# Side-chain changes in a minibinder against bacterial NAD(+) diphosphatase

The target, a bacterial NAD(+) diphosphatase: MKYCYACGTELHYKECEGEGLIPYCDSCQVFRFPIFSTAISTAVLNKERNKVLLIRQYNMKDYILLAGYVNRGESAEETLIREVKEEVGLHVDEYKYMRSLYFERSNTLMLNYVSVAHDETLMQINQEVEHAEWFTFDEARKVIKKESLAESFLLTILEQAEADDFGRLETELIKEGVN

The starting binder, a helical protein of 71 residues: RLERIAAEFKREAEQFIAENPDLDNIDTMAYFRMLARKYLEANGGDPELRRRFERIIESFKKRMLRKQMQQ

Predicted structure:
Amino acid sequence: MKYCYACGTELHYKECEGEGLIPYCDSCQVFRFPIFSTAISTAVLNKERNKVLLIRQYNMKDYILLAGYVNRGESAEETLIREVKEEVGLHVDEYKYMRSLYFERSNTLMLNYVSVAHDETLMQINQEVEHAEWFTFDEARKVIKKESLAESFLLTILEQAEADDFGRLETELIKEGVN
Amino acid sequence: RLERIAAEFKREAEQFIAENPDLDNIDTMAYFRMLARKYLEANGGDPELRRRFERIIESFKKRMLRKQMQQ
Repeated sequence: MKYCYACGTELHYKECEGEGLIPYCDSCQVFRFPIFSTAISTAVLNKERNKVLLIRQYNMKDYILLAGYVNRGESAEETLIREVKEEVGLHVDEYKYMRSLYFERSNTLMLNYVSVAHDETLMQINQEVEHAEWFTFDEARKVIKKESLAESFLLTILEQAEADDFGRLETELIKEGVN
Repeated sequence: RLERIAAEFKREAEQFIAENPDLDNIDTMAYFRMLARKYLEANGGDPELRRRFERIIESFKKRMLRKQMQQ
């Protein structure tokens, strides 16, 4: 960790009793223990669960999964529902946590979900998404960015969807002290 | 005038990313917040300029996540 996440001052390593060498901010006069980001990604299925939504950024030809950072005060599931609505205008009826992966290069814990849209025909992309498209599973396998994090998440979801092997999907948000 | 200052901030942020391709998002965002503070101090702490910098930073944050998904 190179910069203070509170003030941006360049950190230097300093002995912290019992912890070893820990980044220290001279400006703030505190130790800054390393932190990481948390994000979700999702393959969004249509209601019939036979098509998947992929997105593409401007000037890029490769498709990826929808993703978003978890904000302070949100659960991963709240982030999932918010990001799908914000980016492509869709309501998520059902979802399931699939797996996680810590991506070392970006210092980010990725939480991957399958989600099911209420009505695929209501899609409205925002200005940050150049293109979003529903693909059959076979077409999705062809257009997904090869050898990517997005591909690794997608393929597991498509195999389970084809086998009808998700088990029970969840339909409500879970918060501390239910509703 | 605010547009010129915001464009200069964005250009400097772009240059920093280009010069630091291996830096993670936590460190990159920390640097951007320091850079925004420097620009605000030089421009009287203008609240509209602060809001413009915050939007620019959030846009970079999303762009970095989408690039990660391609790796």

In the starting model, the binder covered two parts of the target. Helix 2 lay against the target's N-terminal loop, around Tyr3, and also reached target Ile35 and Phe36. Helix 3 set binder Leu65 and Met69 on a largely nonpolar surface that included target Ala39, Ala67 and Met110, while binder Lys62 and Arg66 formed salt bridges with target Glu87.

All structures and binding outcomes here were computed from models of the interface, not measured. Each variant was built on the best design so far, called the template, and compared with it.

## Variant 1: N25V/M34R

The helix 2 pair N25V/M34R was predicted to boost binding and became the template. Binder Val25 gave up asparagine's hydrogen bond to target Ser37 but stayed against target Tyr69, a reasonable neighbor for a nonpolar side chain. Binder Arg34 rested on target Gly8, as methionine had. Farther away, binder Arg66 traded packing on target Glu128 for a salt bridge with Glu130. Neither mutation could be credited separately.

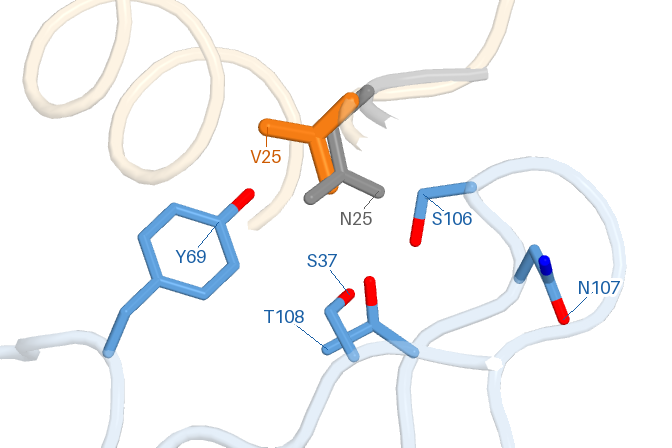
N25V, with the old side chain in gray, the new one in orange, and target residues including Ser37, Tyr69 and Asn107 in blue. Here and below, any dashes link polar atoms that lie close in one sampled model; only those that persist from model to model count as bonds in the text.

## Variant 2: D27V

Predicted binding diminished with D27V, which was discarded. In helix 2, binder Asp27 had touched target Met1, Lys2 and Tyr3 and hydrogen-bonded to the backbone of the latter two. Valine kept only the packing on Tyr3. A carboxylate can accept hydrogen bonds from exposed backbone amides and a hydrocarbon cannot, which probably contributed to the loss.

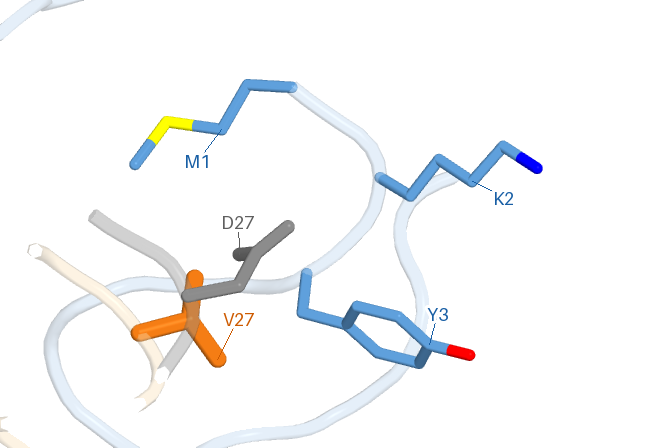
D27V beside target Met1, Lys2 and Tyr3.

## Variant 3: L65M

L65M left predicted binding about the same, so the template kept its leucine. At this helix 3 position, methionine still lay over target Ala67, Gly68 and Tyr69, although it lost Ala39 and Met110. The surface apparently tolerated another nonpolar side chain of similar size.

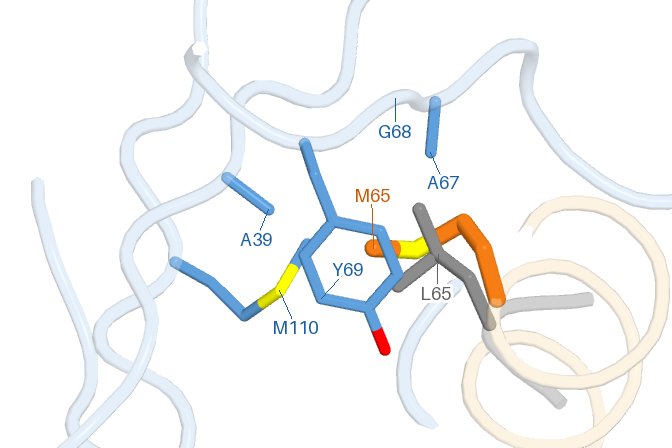
L65M among target Ala39, Ala67, Gly68, Tyr69 and Met110.

## Variant 4: A30I/R37V

Combining A30I and R37V in helix 2 made little difference to predicted binding, and neither was kept. Binder Ala30 had touched only target Tyr3, whereas the larger isoleucine also reached target Cys4 and Tyr5. Binder Val37 lost arginine's packing and hydrogen bond with target Cys7. A gain may have offset a loss, or both changes may have mattered little.

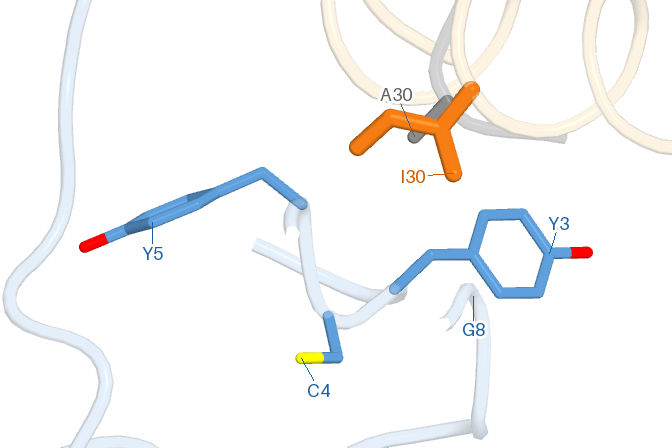
A30I with target Tyr3, Cys4, Tyr5 and Gly8.

## Variant 5: R34K/K61H

R34K/K61H was predicted to diminish binding and was set aside. Binder Lys34 still met target Gly8, and binder His61, in helix 3, still met target Tyr69, so the local contacts did not explain the result. Elsewhere, binder Arg66 lost its salt bridge with target Glu130. Histidine is mostly uncharged at neutral pH, and less positive charge may have suited this acidic site less well.

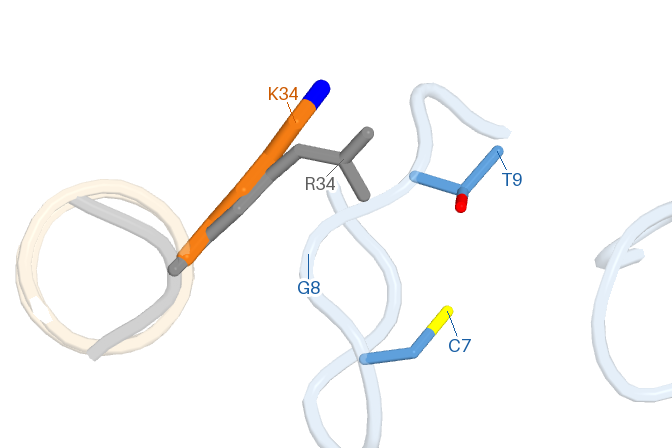
R34K near target Cys7, Gly8 and Thr9.

## Variant 6: L23M/Q70E

With L23M/Q70E, modelled binding held roughly steady and the template stood. In the loop before helix 2, binder Met23 settled against target Tyr3, which leucine had only grazed, while binder Phe16 lost contact with that residue. Near the end of helix 3, binder Glu70 gave up glutamine's packing on target Ile64 and formed no salt bridge with nearby target Lys145.

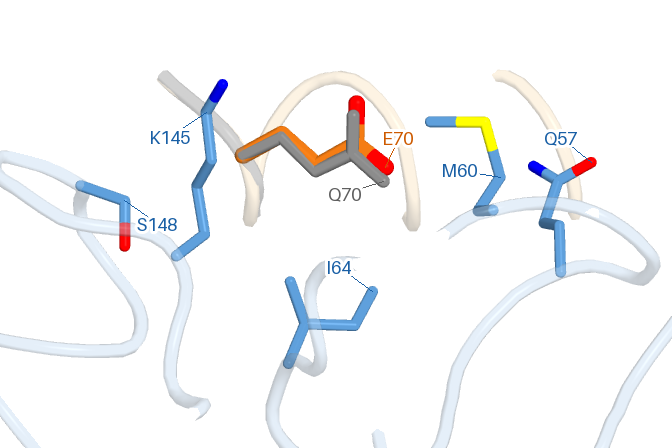
Q70E with target Met60, Ile64, Lys145 and Ser148.

## Variant 7: Q70A

On its own, Q70A boosted predicted binding and was carried forward. Alanine also gave up the packing on target Ile64, but its backbone hydrogen-bonded to target Lys145. Binder Met69 added contact with target Leu65, and binder Arg66 with target Glu130. Since the glutamine-sized glutamate had brought no gain in variant 6, a small side chain may have let this end of the helix settle more closely.

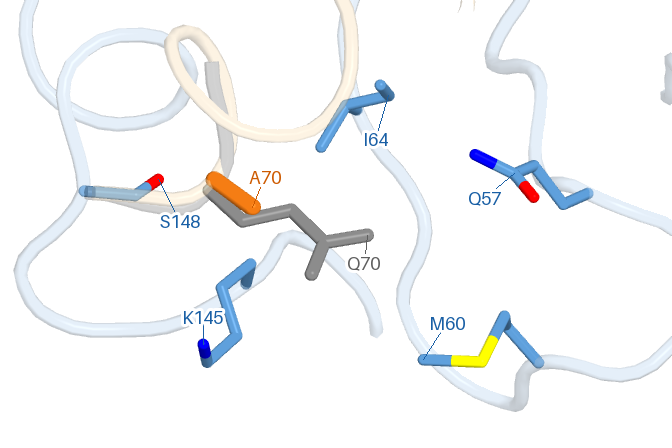
Q70A with target Gln57, Met60, Ile64 and Lys145.

## Variant 8: D27Y/R37Y

Introducing two tyrosines, D27Y/R37Y, diminished predicted binding, and the template was retained. Binder Tyr27 lay against target Tyr3, Cys4 and Gly8 but lacked aspartate's hydrogen bonds to the backbone. Binder Tyr37 lost the link to target Cys7 and found no lasting replacement. Position 27 was the likelier cause, given variant 2, although this pair could not establish that.

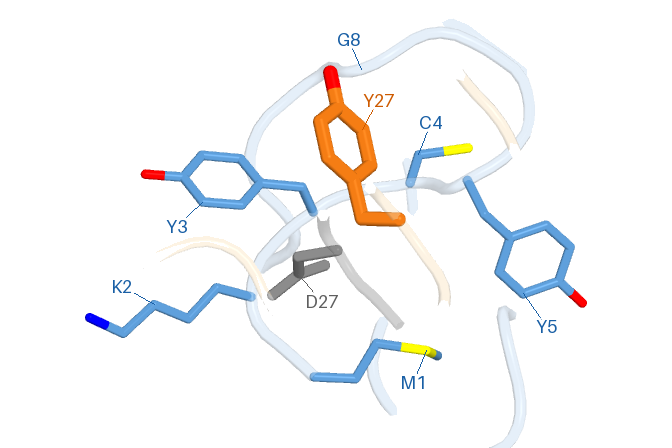
D27Y beside target Met1, Lys2, Tyr3, Cys4 and Gly8.

## Variant 9: L23Y/L65Q

L23Y/L65Q was predicted to diminish binding sharply and was dropped. Binder Leu65 had spanned target Ala39, Ala67, Gly68, Tyr69 and Met110, but glutamine touched only Tyr69. Binder Tyr23 kept leucine's contact with target Lys2 and added Tyr3. The whole binder shifted, and its residues 24 to 26 lost some contacts. Burying a polar amide without hydrogen-bond partners is costly, so Gln65 plausibly unsettled the interface, though a contribution from Tyr23 could not be excluded.

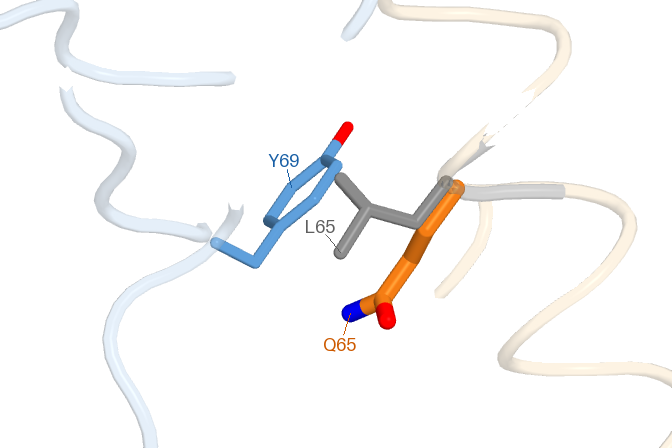
L65Q and target Tyr69, with the old binder superimposed on the new pose.

## Variant 10: L65M/Q68V

L65M/Q68V gave predicted binding a boost and became the new template. This time binder Met65 kept all of leucine's partners, including target Ala39 and Met110. One helical turn along, binder Val68 shed glutamine's hydrogen bonds to target Ser106 and Thr108 while still packing against Phe103 and Ser106. Binder Lys62 gained salt bridges with target Glu83 and Glu86, although binder Ala70 and Gln71 lost their backbone hydrogen bonds.

Because L65M alone had been neutral, a nonpolar valine beside target Phe103 may have made the difference. The template had changed since then, however, and the two mutations could have acted together.

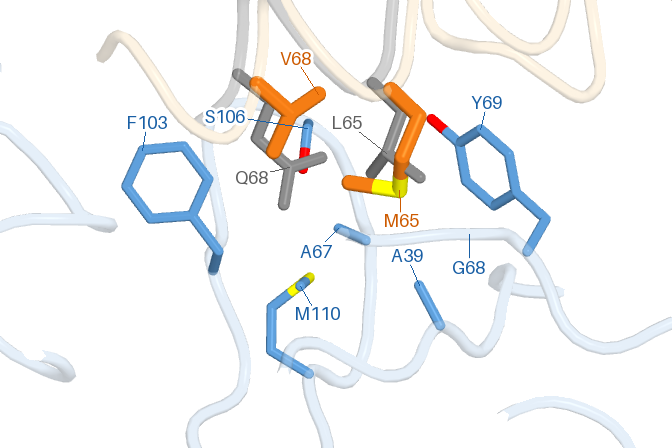
L65M/Q68V among target Ala39, Ala67, Tyr69, Phe103, Ser106 and Met110.

## Variant 11: I26P/R66Y

The pair I26P/R66Y greatly diminished predicted binding and was not adopted. Binder Arg66 had formed salt bridges with target Glu87 and Glu128. Tyrosine lost both and lay against target Tyr58, Met60 and Ile64. Binder Pro26 kept target Ile35 and Phe36 but lost Ser37. Removing a positive charge from an acidic patch was a likely cause, though proline's rigid backbone might also have disturbed the start of helix 2.

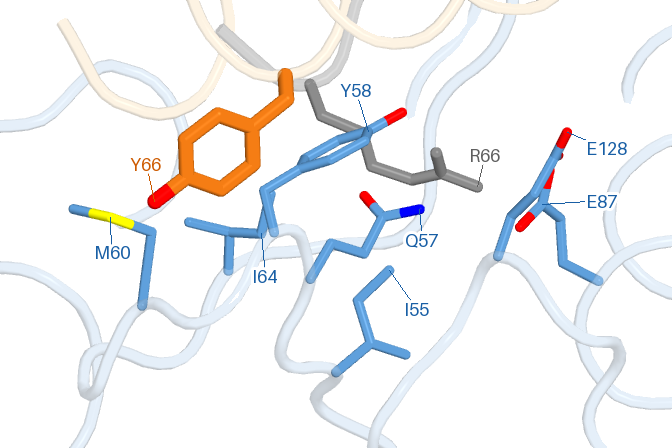
R66Y with target Gln57, Tyr58, Met60, Ile64, Glu87 and Glu128.

## Variant 12: V25A/A30G

Shortening two side chains with V25A/A30G was predicted to diminish binding, so the template stayed. Binder Ala25 still touched target Tyr69, but binder Gly30 only brushed target Tyr3, where alanine had packed. Thinner nonpolar contact and glycine's tendency to loosen a helix were both possible reasons.

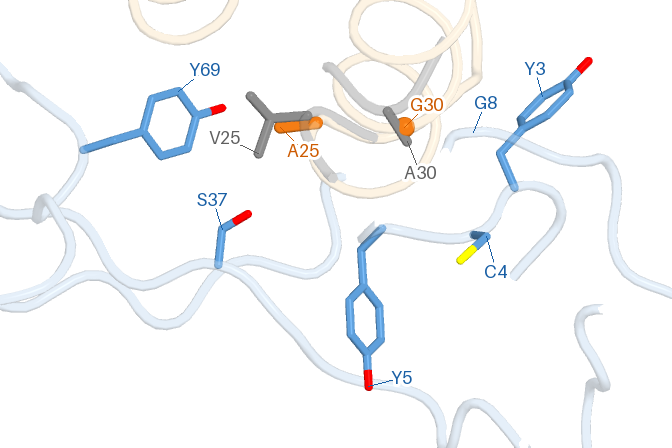
V25A/A30G with target Tyr3, Cys4, Gly8, Ser37 and Tyr69.

## Variant 13: R4E/R37A

R4E/R37A had no appreciable effect on predicted binding and was not kept. Binder position 4, in helix 1, made no lasting target contact with either charge. Binder Ala37 lost arginine's hydrogen bond to the backbone of target Cys7, suggesting that this bond contributed little.

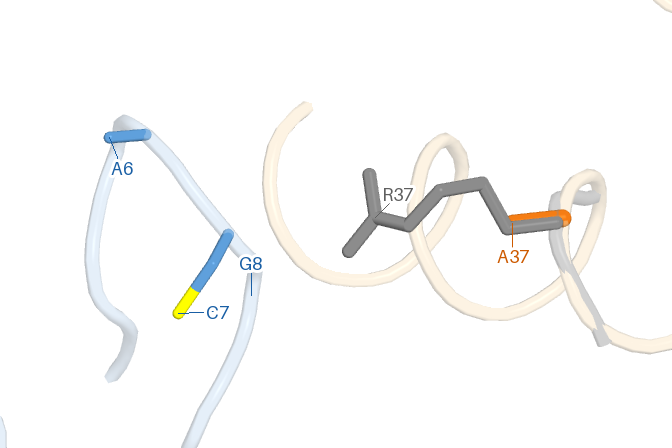
R37A near target Ala6, Cys7 and Gly8.

## Variant 14: D27E/S59E

Modelled binding diminished with D27E/S59E, and both mutations were left behind. Binder Glu27 preserved the hydrogen bonds to the backbone of target Lys2 and Tyr3, yet it no longer packed against Tyr3, and neither did binder Phe16, Ala30 or Tyr31. Its extra methylene may have altered the spacing. In helix 3, binder Glu59 lost serine's hydrogen bond to target Glu128 and may have been repelled by that like charge. Either change could have been responsible.

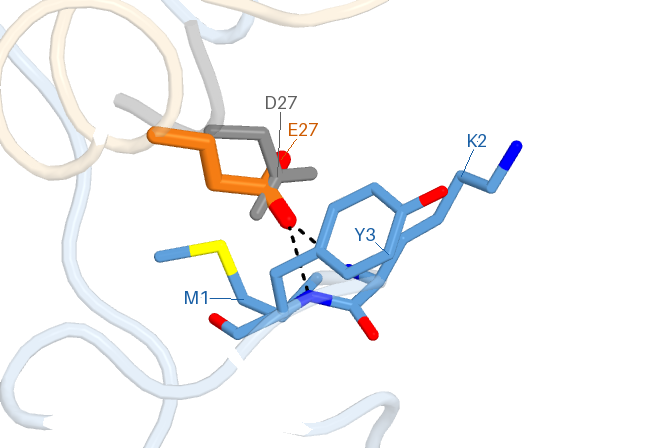
D27E beside target Met1, Lys2 and Tyr3.

## Variant 15: D24E/I26L

D24E/I26L was predicted to diminish binding, leaving the template in place. Binder Glu24, in the loop, kept aspartate's hydrogen bond to target Asn107. Binder Leu26 stayed on target Ile35 and Phe36 but, like proline earlier, lost Ser37. Isoleucine's shape may have fitted better, though such small contact changes offered only a partial explanation.

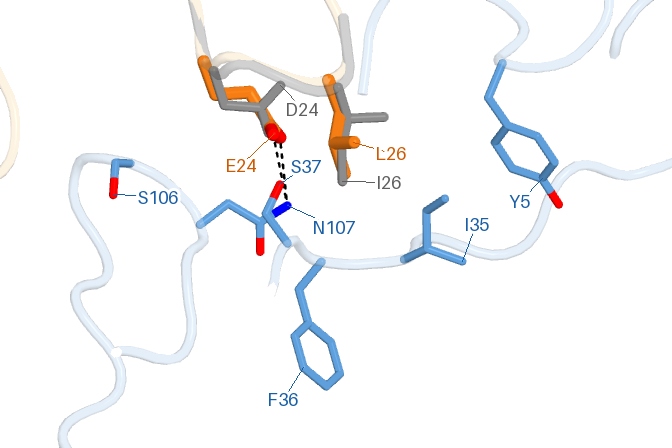
D24E/I26L with target Ile35, Phe36, Ser37 and Asn107.

## Variant 16: R37M

Predicted binding was essentially unchanged by R37M, and the template kept arginine. Methionine lost the hydrogen bond to the backbone of target Cys7, and binder Arg34 lost its bond to target Thr9. This single mutation supported what variants 4 and 13 had suggested: binder Arg37 was dispensable in the models, perhaps because water readily replaces an exposed hydrogen bond.

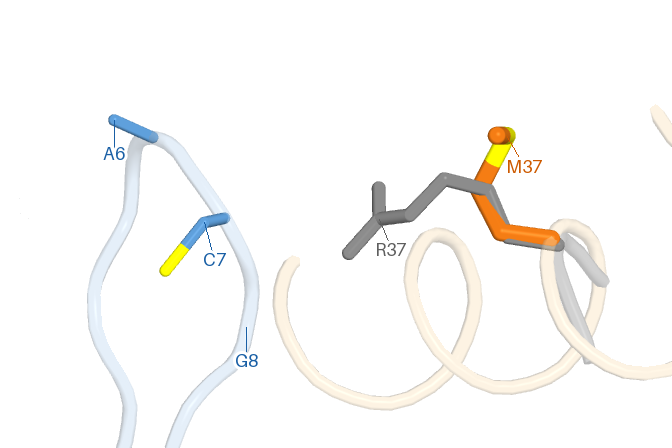
R37M near target Ala6, Cys7 and Gly8.

## The final design

The best design was variant 10, which carried N25V/M34R/L65M/Q68V/Q70A. Together these mutations were predicted to boost binding greatly over the start, and the interface was modelled with confidence.

Its sequence: RLERIAAEFKREAEQFIAENPDLDVIDTMAYFRRLARKYLEANGGDPELRRRFERIIESFKKRMMRKVMAQ

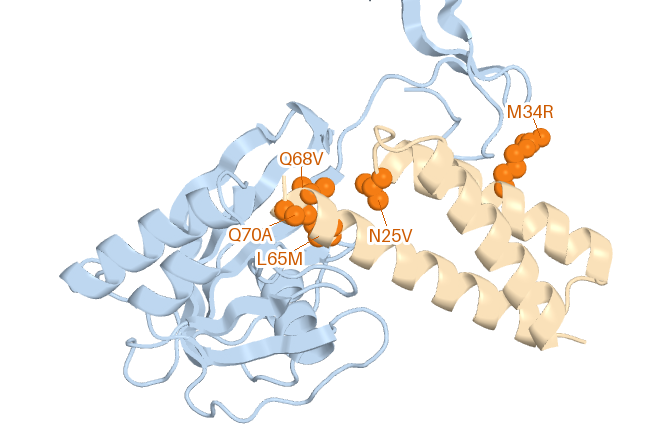
The whole final complex, with the target in pale blue, the binder in pale orange, and side chains that differ from the start as orange spheres.

## What this target wants from a binder

On helix 3, the predictions favored a nonpolar face bordered by positive charge. Leucine or methionine at binder position 65 covered the target strand from Ala67 to Tyr69, with binder Met69, which was never varied, alongside. The best design also had valine at 68 against target Phe103 and a small alanine at 70. Binder Lys62 and Arg66 between them paired with target Glu83, Glu86, Glu87 and Glu128.

On helix 2, the predictions favored aspartate at 27, which bonded to the target's N-terminal backbone while its neighbors packed around target Tyr3. Binder Val25, Ile26 and Arg34 accompanied it, although their effects were never isolated. Binder position 37 tolerated several side chains.

The models argued against replacing binder Asp27. With the caution that paired mutations require, they also disfavored glycine at 30 and glutamate at 59. The largest predicted losses came in variants that put a polar side chain at binder position 65, or removed the charge at 66 while placing proline at 26.